Designing a minibinder against a DUF3108 domain-containing protein

A phenylalanine projects from a helix of the target, a DUF3108 domain-containing protein from Pseudomonadota, beside a sheet bearing both greasy and charged side chains. An 88-residue minibinder is modelled across this surface. All structures and binding effects described here are computed predictions, not laboratory observations.

Target sequence: MNAHLPSQGRQKESGRRPFLLGALMLACAPIAARADADLAPGGMTFRDFAIADNGSSFNRIDPMIGSGAQPTQSRILTIDNAGGFARIRFDSIRTEVAMPLGWQAQEDWERGVGFSADKRYRMLVWRVDFAFEGVSDAEHYAATKAGTIQARKRGSRAEARKLADGSFLIVYQSVPGEGEVRAVFDLVVPRPGKPKEGVLMTLGVPMTDIERGLKLMALLKQKLRVEW

Starting binder: MNPLLVFLPEELQRRLRRFRRRFLRRFGGPRNERLGFRFINRLTHAIVFEGDWRPNVERFLNQFYRDDRRVREFFRTLERILREFYPD

In silico complex, binder last:
Amino acid sequence: MNAHLPSQGRQKESGRRPFLLGALMLACAPIAARADADLAPGGMTFRDFAIADNGSSFNRIDPMIGSGAQPTQSRILTIDNAGGFARIRFDSIRTEVAMPLGWQAQEDWERGVGFSADKRYRMLVWRVDFAFEGVSDAEHYAATKAGTIQARKRGSRAEARKLADGSFLIVYQSVPGEGEVRAVFDLVVPRPGKPKEGVLMTLGVPMTDIERGLKLMALLKQKLRVEW
Amino acid sequence: MNPLLVFLPEELQRRLRRFRRRFLRRFGGPRNERLGFRFINRLTHAIVFEGDWRPNVERFLNQFYRDDRRVREFFRTLERILREFYPD
Repeated sequence: MNAHLPSQGRQKESGRRPFLLGALMLACAPIAARADADLAPGGMTFRDFAIADNGSSFNRIDPMIGSGAQPTQSRILTIDNAGGFARIRFDSIRTEVAMPLGWQAQEDWERGVGFSADKRYRMLVWRVDFAFEGVSDAEHYAATKAGTIQARKRGSRAEARKLADGSFLIVYQSVPGEGEVRAVFDLVVPRPGKPKEGVLMTLGVPMTDIERGLKLMALLKQKLRVEW
Repeated sequence: MNPLLVFLPEELQRRLRRFRRRFLRRFGGPRNERLGFRFINRLTHAIVFEGDWRPNVERFLNQFYRDDRRVREFFRTLERILREFYPD
């Protein structure tokens, strides 16, 4: 597991109390709203994020390219053509995600990655040990990460909020990228019963697509399955 | 192999792989192999999703090589490479 996340944040909670009480719904949604109310696909489906292919709708999965001797392969579990996605299992982290058709997936022994054919939509899922990241739990991680990005940078903004199911969403805006400014979403999912462990799912998109990116994150969250 | 490398310029990918090989050749051992793997994972994450490599490099060195002048000096080569691709 990677050791690098800033331990610089000071807040044990996110910096936005009103968001902790409620809801994202772009309006102050009710406290303890269901996850759908906090993070909703807004009528979009995975089909809206598929990339036209060269005559095929199948996701391509490359063998794991790691430093180890044993190959680990991401597996396509099912293809839902009507829904516009493939369900992918990253065996090394025992985690399943959905990917829009036409995307590609890769895995090493610690992380799974998915991306659109043009590589402008990028997702990452990995297991996290919060103590190793210098924080005590998912909430501390989210607050520290948001605070660190907000304090450091050249127009980048970060905001963390608690979702109804106890997970956390961090939204980063105006993140510098190669040739374009980007938006990034971190979903932080604490392990039930083991608050020092969790899963992070990160999605990066062009900044101009931030509203679409939020809806895609909602779709991804709905299909995320972790085998603890 | 780091699956986030696919998002970096090919020349940077080559320079990072060479940097890691040279680091391990010079400072080897199982600890440095694991830390090197973790470092590259965190560095590429910082580049791809956080837009800033600098705090990750300094934090890693302070956490694992705080008083190791030889390693810290070796990493100055990496910092020069990264500034070439991601200047202020």

Each trial is compared with the working design, the best binder up to that point. Substitutions are always in the binder.

Trial 1. With glycine in place of Leu4 and lysine in place of Arg42, predicted binding is essentially unchanged. Leu4, in the binder's opening loop, rests on target Arg111, Val113 and Leu124, whereas glycine only grazes Arg111. Lys42 keeps the salt bridge to target Glu133 but leaves Trp126. The binder also shifts position, which may offset these losses. Neither substitution is kept.

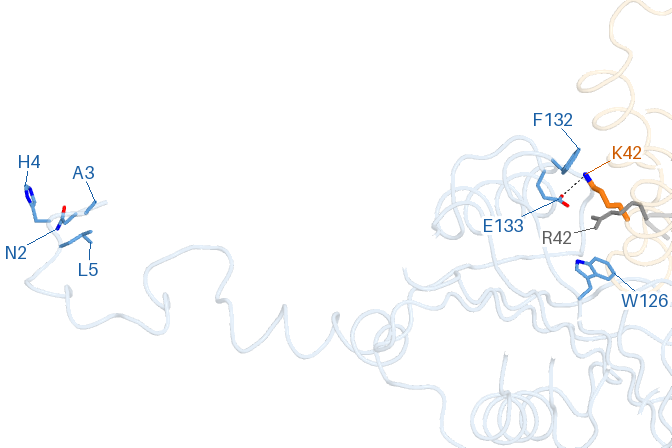
Lysine (orange, new) in place of Arg42 (gray, old), with target Trp126, Phe132 and Glu133 in blue. Each close-up shows one of several predicted models, with close polar atoms joined by dashes; the text follows the consensus of the predictions, so the two can differ.

Trial 2. Glutamate in place of Pro9 and leucine in place of Gly51 leave the design far behind in the prediction. Both sit in loops, Pro9 against target Glu178 and Gly51 just brushing target Val175 and Pro176. The variant has no reliable placement on the target, so its contacts cannot be read. Charge repulsion at position 9 or crowding at 51 could contribute, and both are discarded.

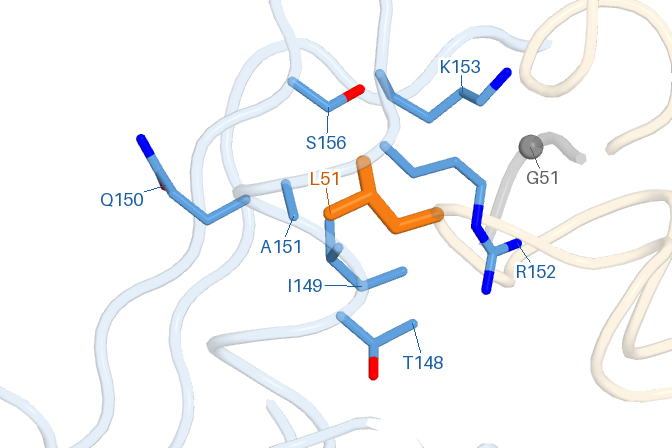
Leucine in place of Gly51, overlaid on the earlier pose near target Thr148, Ile149 and Arg152.

Trial 3. Serine in place of Asn2 and tyrosine in place of His45 are expected to enhance affinity. Ser2 preserves the hydrogen bond to target Arg111. On the binder's second helix, His45 lies against target Leu124; the longer tyrosine also reaches Thr202 and hydrogen-bonds to Asp186. Its ring and hydroxyl appear to suit this partly greasy, partly polar patch, though this trial cannot separate the substitutions. Both enter the working design.

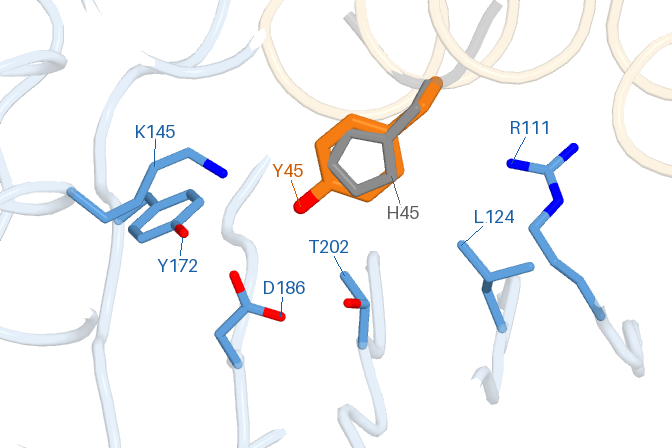
Tyrosine in place of His45, with target Leu124, Asp186 and Thr202.

Trial 4. Leucine in place of Pro9 is strongly disfavored by the calculation. Proline's contact with target Glu178 gives way to a complex that cannot be modelled with confidence. Since an uncharged replacement is enough to cause this, the loop may depend on proline's rigid backbone. Pro9 stays.

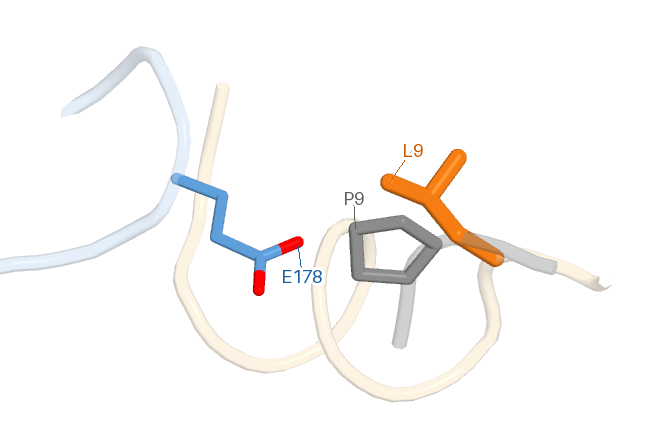
Leucine in place of Pro9, overlaid on the earlier pose beside target Glu178.

Trial 5. With methionine in place of Val6 and phenylalanine in place of Asn56, the modelled interface improves. Valine touches target Phe115 and Lys119, while the longer, flexible methionine spans Phe115 and Gln106. Position 56, on the third helix, makes no consistent target contact in either form. Elsewhere, binder Arg38 gains a salt bridge to target Asp129 and binder Tyr45 meets target Trp126, although some other contacts lapse. The gain may be partly indirect, and both substitutions are carried forward.

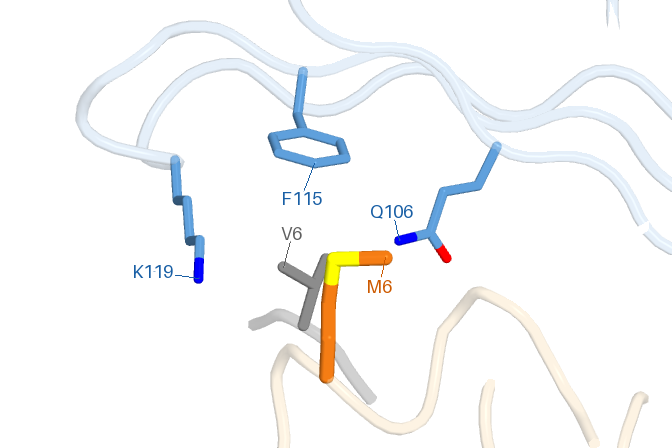
Methionine in place of Val6, with target Gln106, Phe115 and Lys119.

Trial 6. Tyrosine in place of Phe37 makes no appreciable difference to predicted binding. This second-helix ring stays against target Trp109, trades Ser67 for Glu110, and adds hydrogen bonds to Asp108 and Trp109. Such bonds may only repay the cost of displacing water. The working design retains Phe37.

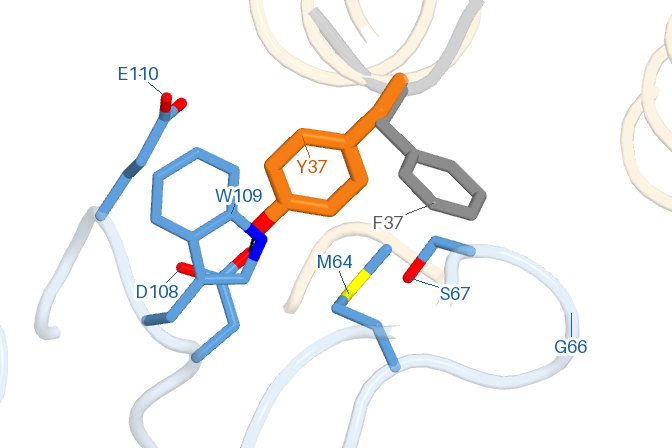
Tyrosine in place of Phe37, with target Asp108, Trp109 and Glu110.

Trial 7. Glutamate in place of Thr44 comes out ahead in the prediction. From the second helix, threonine scarcely reaches target Arg111, but glutamate has the length and negative charge to form a salt bridge with it. That pairing plausibly outweighs the contacts lost nearby, including a backbone hydrogen bond between binder Asn41 and the same arginine. Glu44 joins the working design.

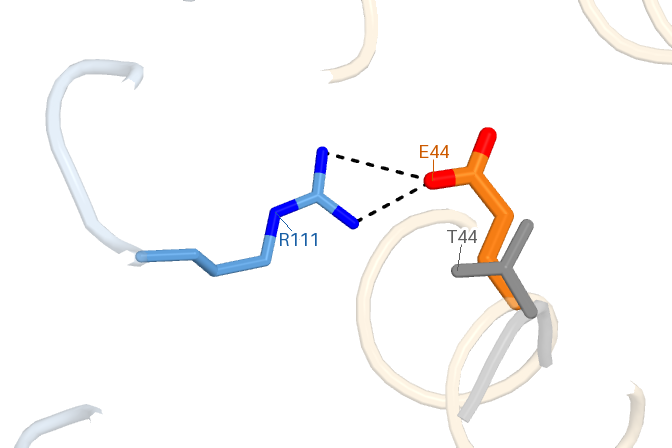
Glutamate in place of Thr44, beside target Arg111.

Trial 8. Alanine in place of Pro3 and tyrosine in place of Phe49 leave expected affinity about level. Ala3 keeps most of proline's contacts along the target sheet, losing Arg111 but adding a backbone hydrogen bond to Asp108. Tyr49, on the second helix, still lies against target Arg122, Leu124 and Thr202, and now hydrogen-bonds to the backbone of Met123. The extra bonds bring no net advantage, and neither change is adopted.

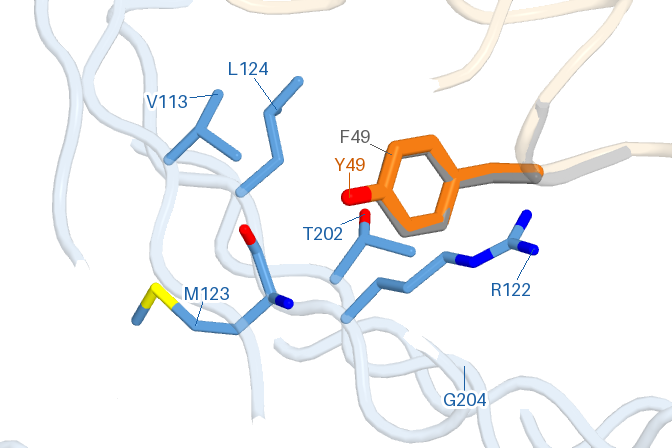
Tyrosine in place of Phe49, with target Arg122, Met123, Leu124 and Thr202.

Trial 9. With histidine back in place of Tyr45, predicted binding is weaker. Histidine retains target Leu124, Trp126 and Thr202, but loses tyrosine's contact with Leu200 and its hydrogen bonds to Lys145 and Asp186. This lone reversal shows that the prediction prefers tyrosine here, probably for its reach, so Tyr45 remains.

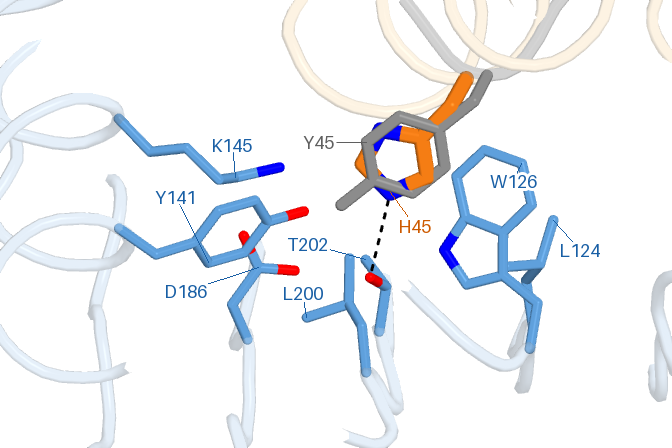
Histidine in place of Tyr45, with target Leu124, Lys145, Asp186, Leu200 and Thr202.

Trial 10. Valine in place of Arg38 and tryptophan in place of Asp88 are expected to reduce affinity sharply. Valine, on the second helix, still touches target Phe132 but cannot keep arginine's salt bridge to Asp129. At the binder's last position, previously without a stable partner, tryptophan meets target Pro176. The lost charge pair is a likely cause, though it is not tested alone. Both are dropped.

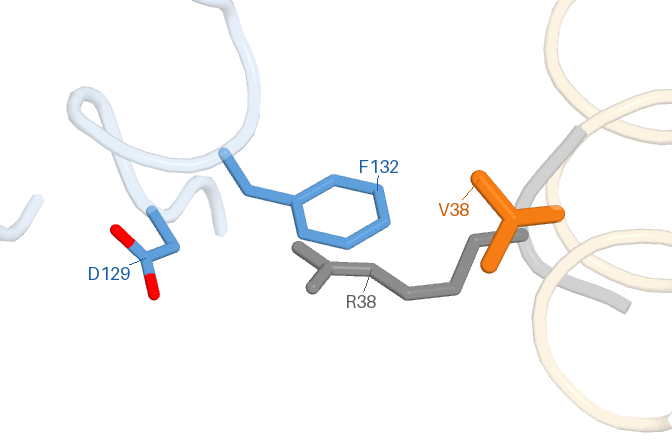
Valine in place of Arg38, with target Asp129 and Phe132.

Trial 11. With glutamate in place of Asp52 and arginine in place of Asp88, the modelled interface deteriorates. Glu52 keeps the loop's salt bridge to target Arg152 and adds another to Arg154. However, Arg88 brings a positive charge beside Arg154, and binder Pro55 leaves target Thr148 and Arg152. Repulsion and looser packing may outweigh the new pairing. The working design stands.

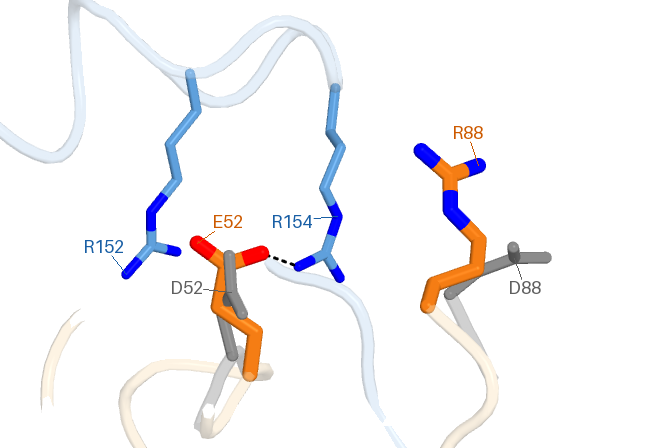
Glutamate in place of Asp52 and arginine in place of Asp88, with target Arg152 and Arg154.

Trial 12. The calculation heavily disfavors glutamate in place of Asp52 together with asparagine in place of Arg59. Glu52 still pairs with target Arg152. Arg59, on the third helix, forms a salt bridge with target Glu133 and hydrogen-bonds to the backbone of Phe132 and Glu133; the short, neutral asparagine holds none of these. That loss is the more visible explanation, but Glu52 may share the cost. Neither is retained.

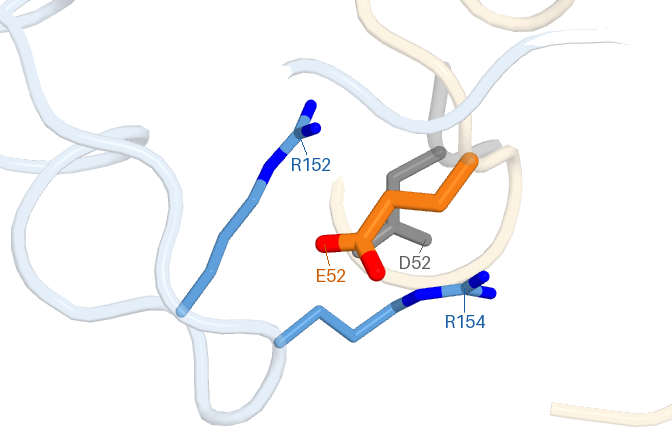
Glutamate in place of Asp52, near target Arg152 and Arg154.

Trial 13. Methionine in place of Phe7 and tyrosine in place of Arg59 put the design behind in the prediction. In the opening loop, Phe7 contacts target Phe115, Lys119 and Arg122, whereas methionine keeps only Phe115. Tyr59 hydrogen-bonds to the target backbone at Phe132 and Gly134 but gives up the salt bridge to Glu133. Either loss could matter, and both substitutions are set aside.

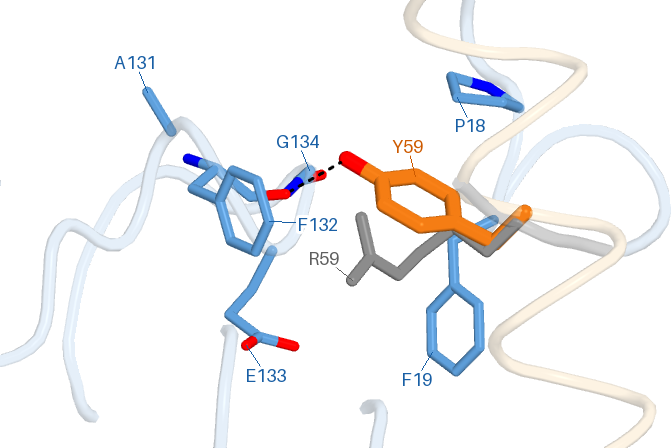
Tyrosine in place of Arg59, with target Phe132, Glu133 and Gly134.

Trial 14. With arginine in place of Phe7, predicted binding is much weaker. Arginine finds a salt bridge to target Glu178, but abandons Phe115 and Lys119 and places its charge next to the positive Arg122. An aromatic ring seems better suited to lying among these side chains, so Phe7 is kept.

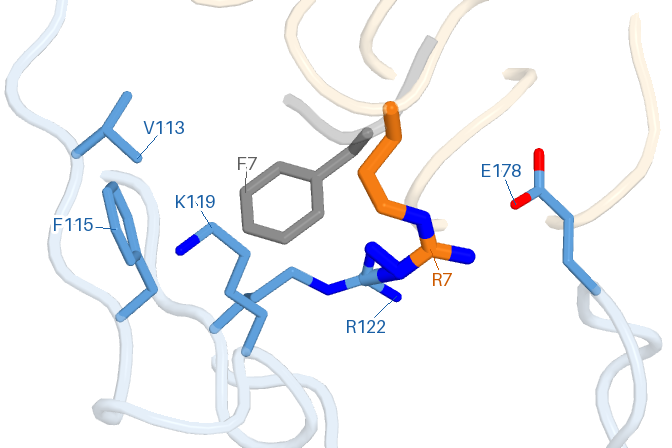
Arginine in place of Phe7, with target Phe115, Lys119, Arg122 and Glu178.

Trial 15. The modelled interface deteriorates greatly with aspartate in place of Glu44 and valine in place of Phe64. Asp44 maintains the salt bridge to target Arg111, while the small valine on the third helix loses Phe64's contact with target Phe132. Lost aromatic packing is a plausible cause, although the shorter acid may also contribute. Neither is taken forward.

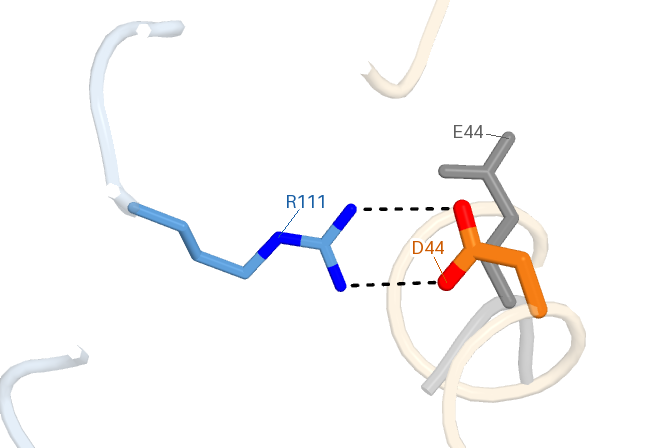
Aspartate in place of Glu44, beside target Arg111.

The best design overall is the one from trial 7, carrying Ser2, Met6, Glu44, Tyr45 and Phe56. It comes out far ahead of the starting binder in the prediction, with a confidently modelled interface.

Final binder: MSPLLMFLPEELQRRLRRFRRRFLRRFGGPRNERLGFRFINRLEYAIVFEGDWRPFVERFLNQFYRDDRRVREFFRTLERILREFYPD

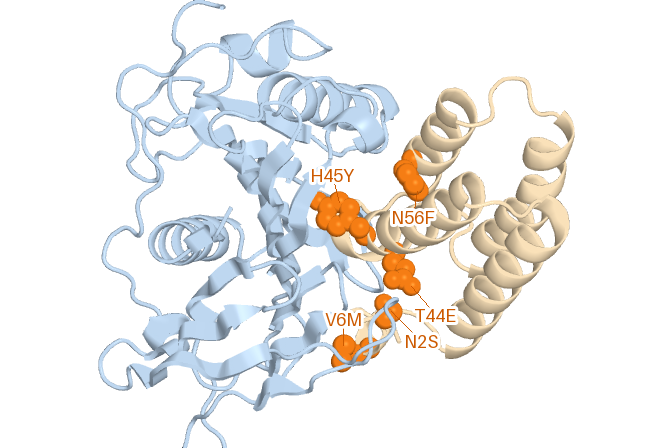
The final complex, with the target in pale blue, the binder in pale orange and side chains that differ from the start as orange spheres.

For this target, the predictions favor aromatic packing bordered by matched charges. Lone substitutions give the clearest support for tyrosine at binder position 45, reaching across target Leu124 to Asp186; glutamate at 44, facing target Arg111; phenylalanine at 7, against target Phe115; and proline at 9. Paired substitutions suggest keeping arginines at 38 and 59 for target Asp129 and Glu133, and a large hydrophobic ring at 64 for target Phe132. Binder Phe49 on the sheet and Asp52 beside target Arg152 also contribute contacts. The calculations argue against replacing Pro9, shortening these anchoring side chains, or putting positive charge near target Arg122 or Arg154, and they show no net reward for extra hydroxyls at binder positions 37 and 49.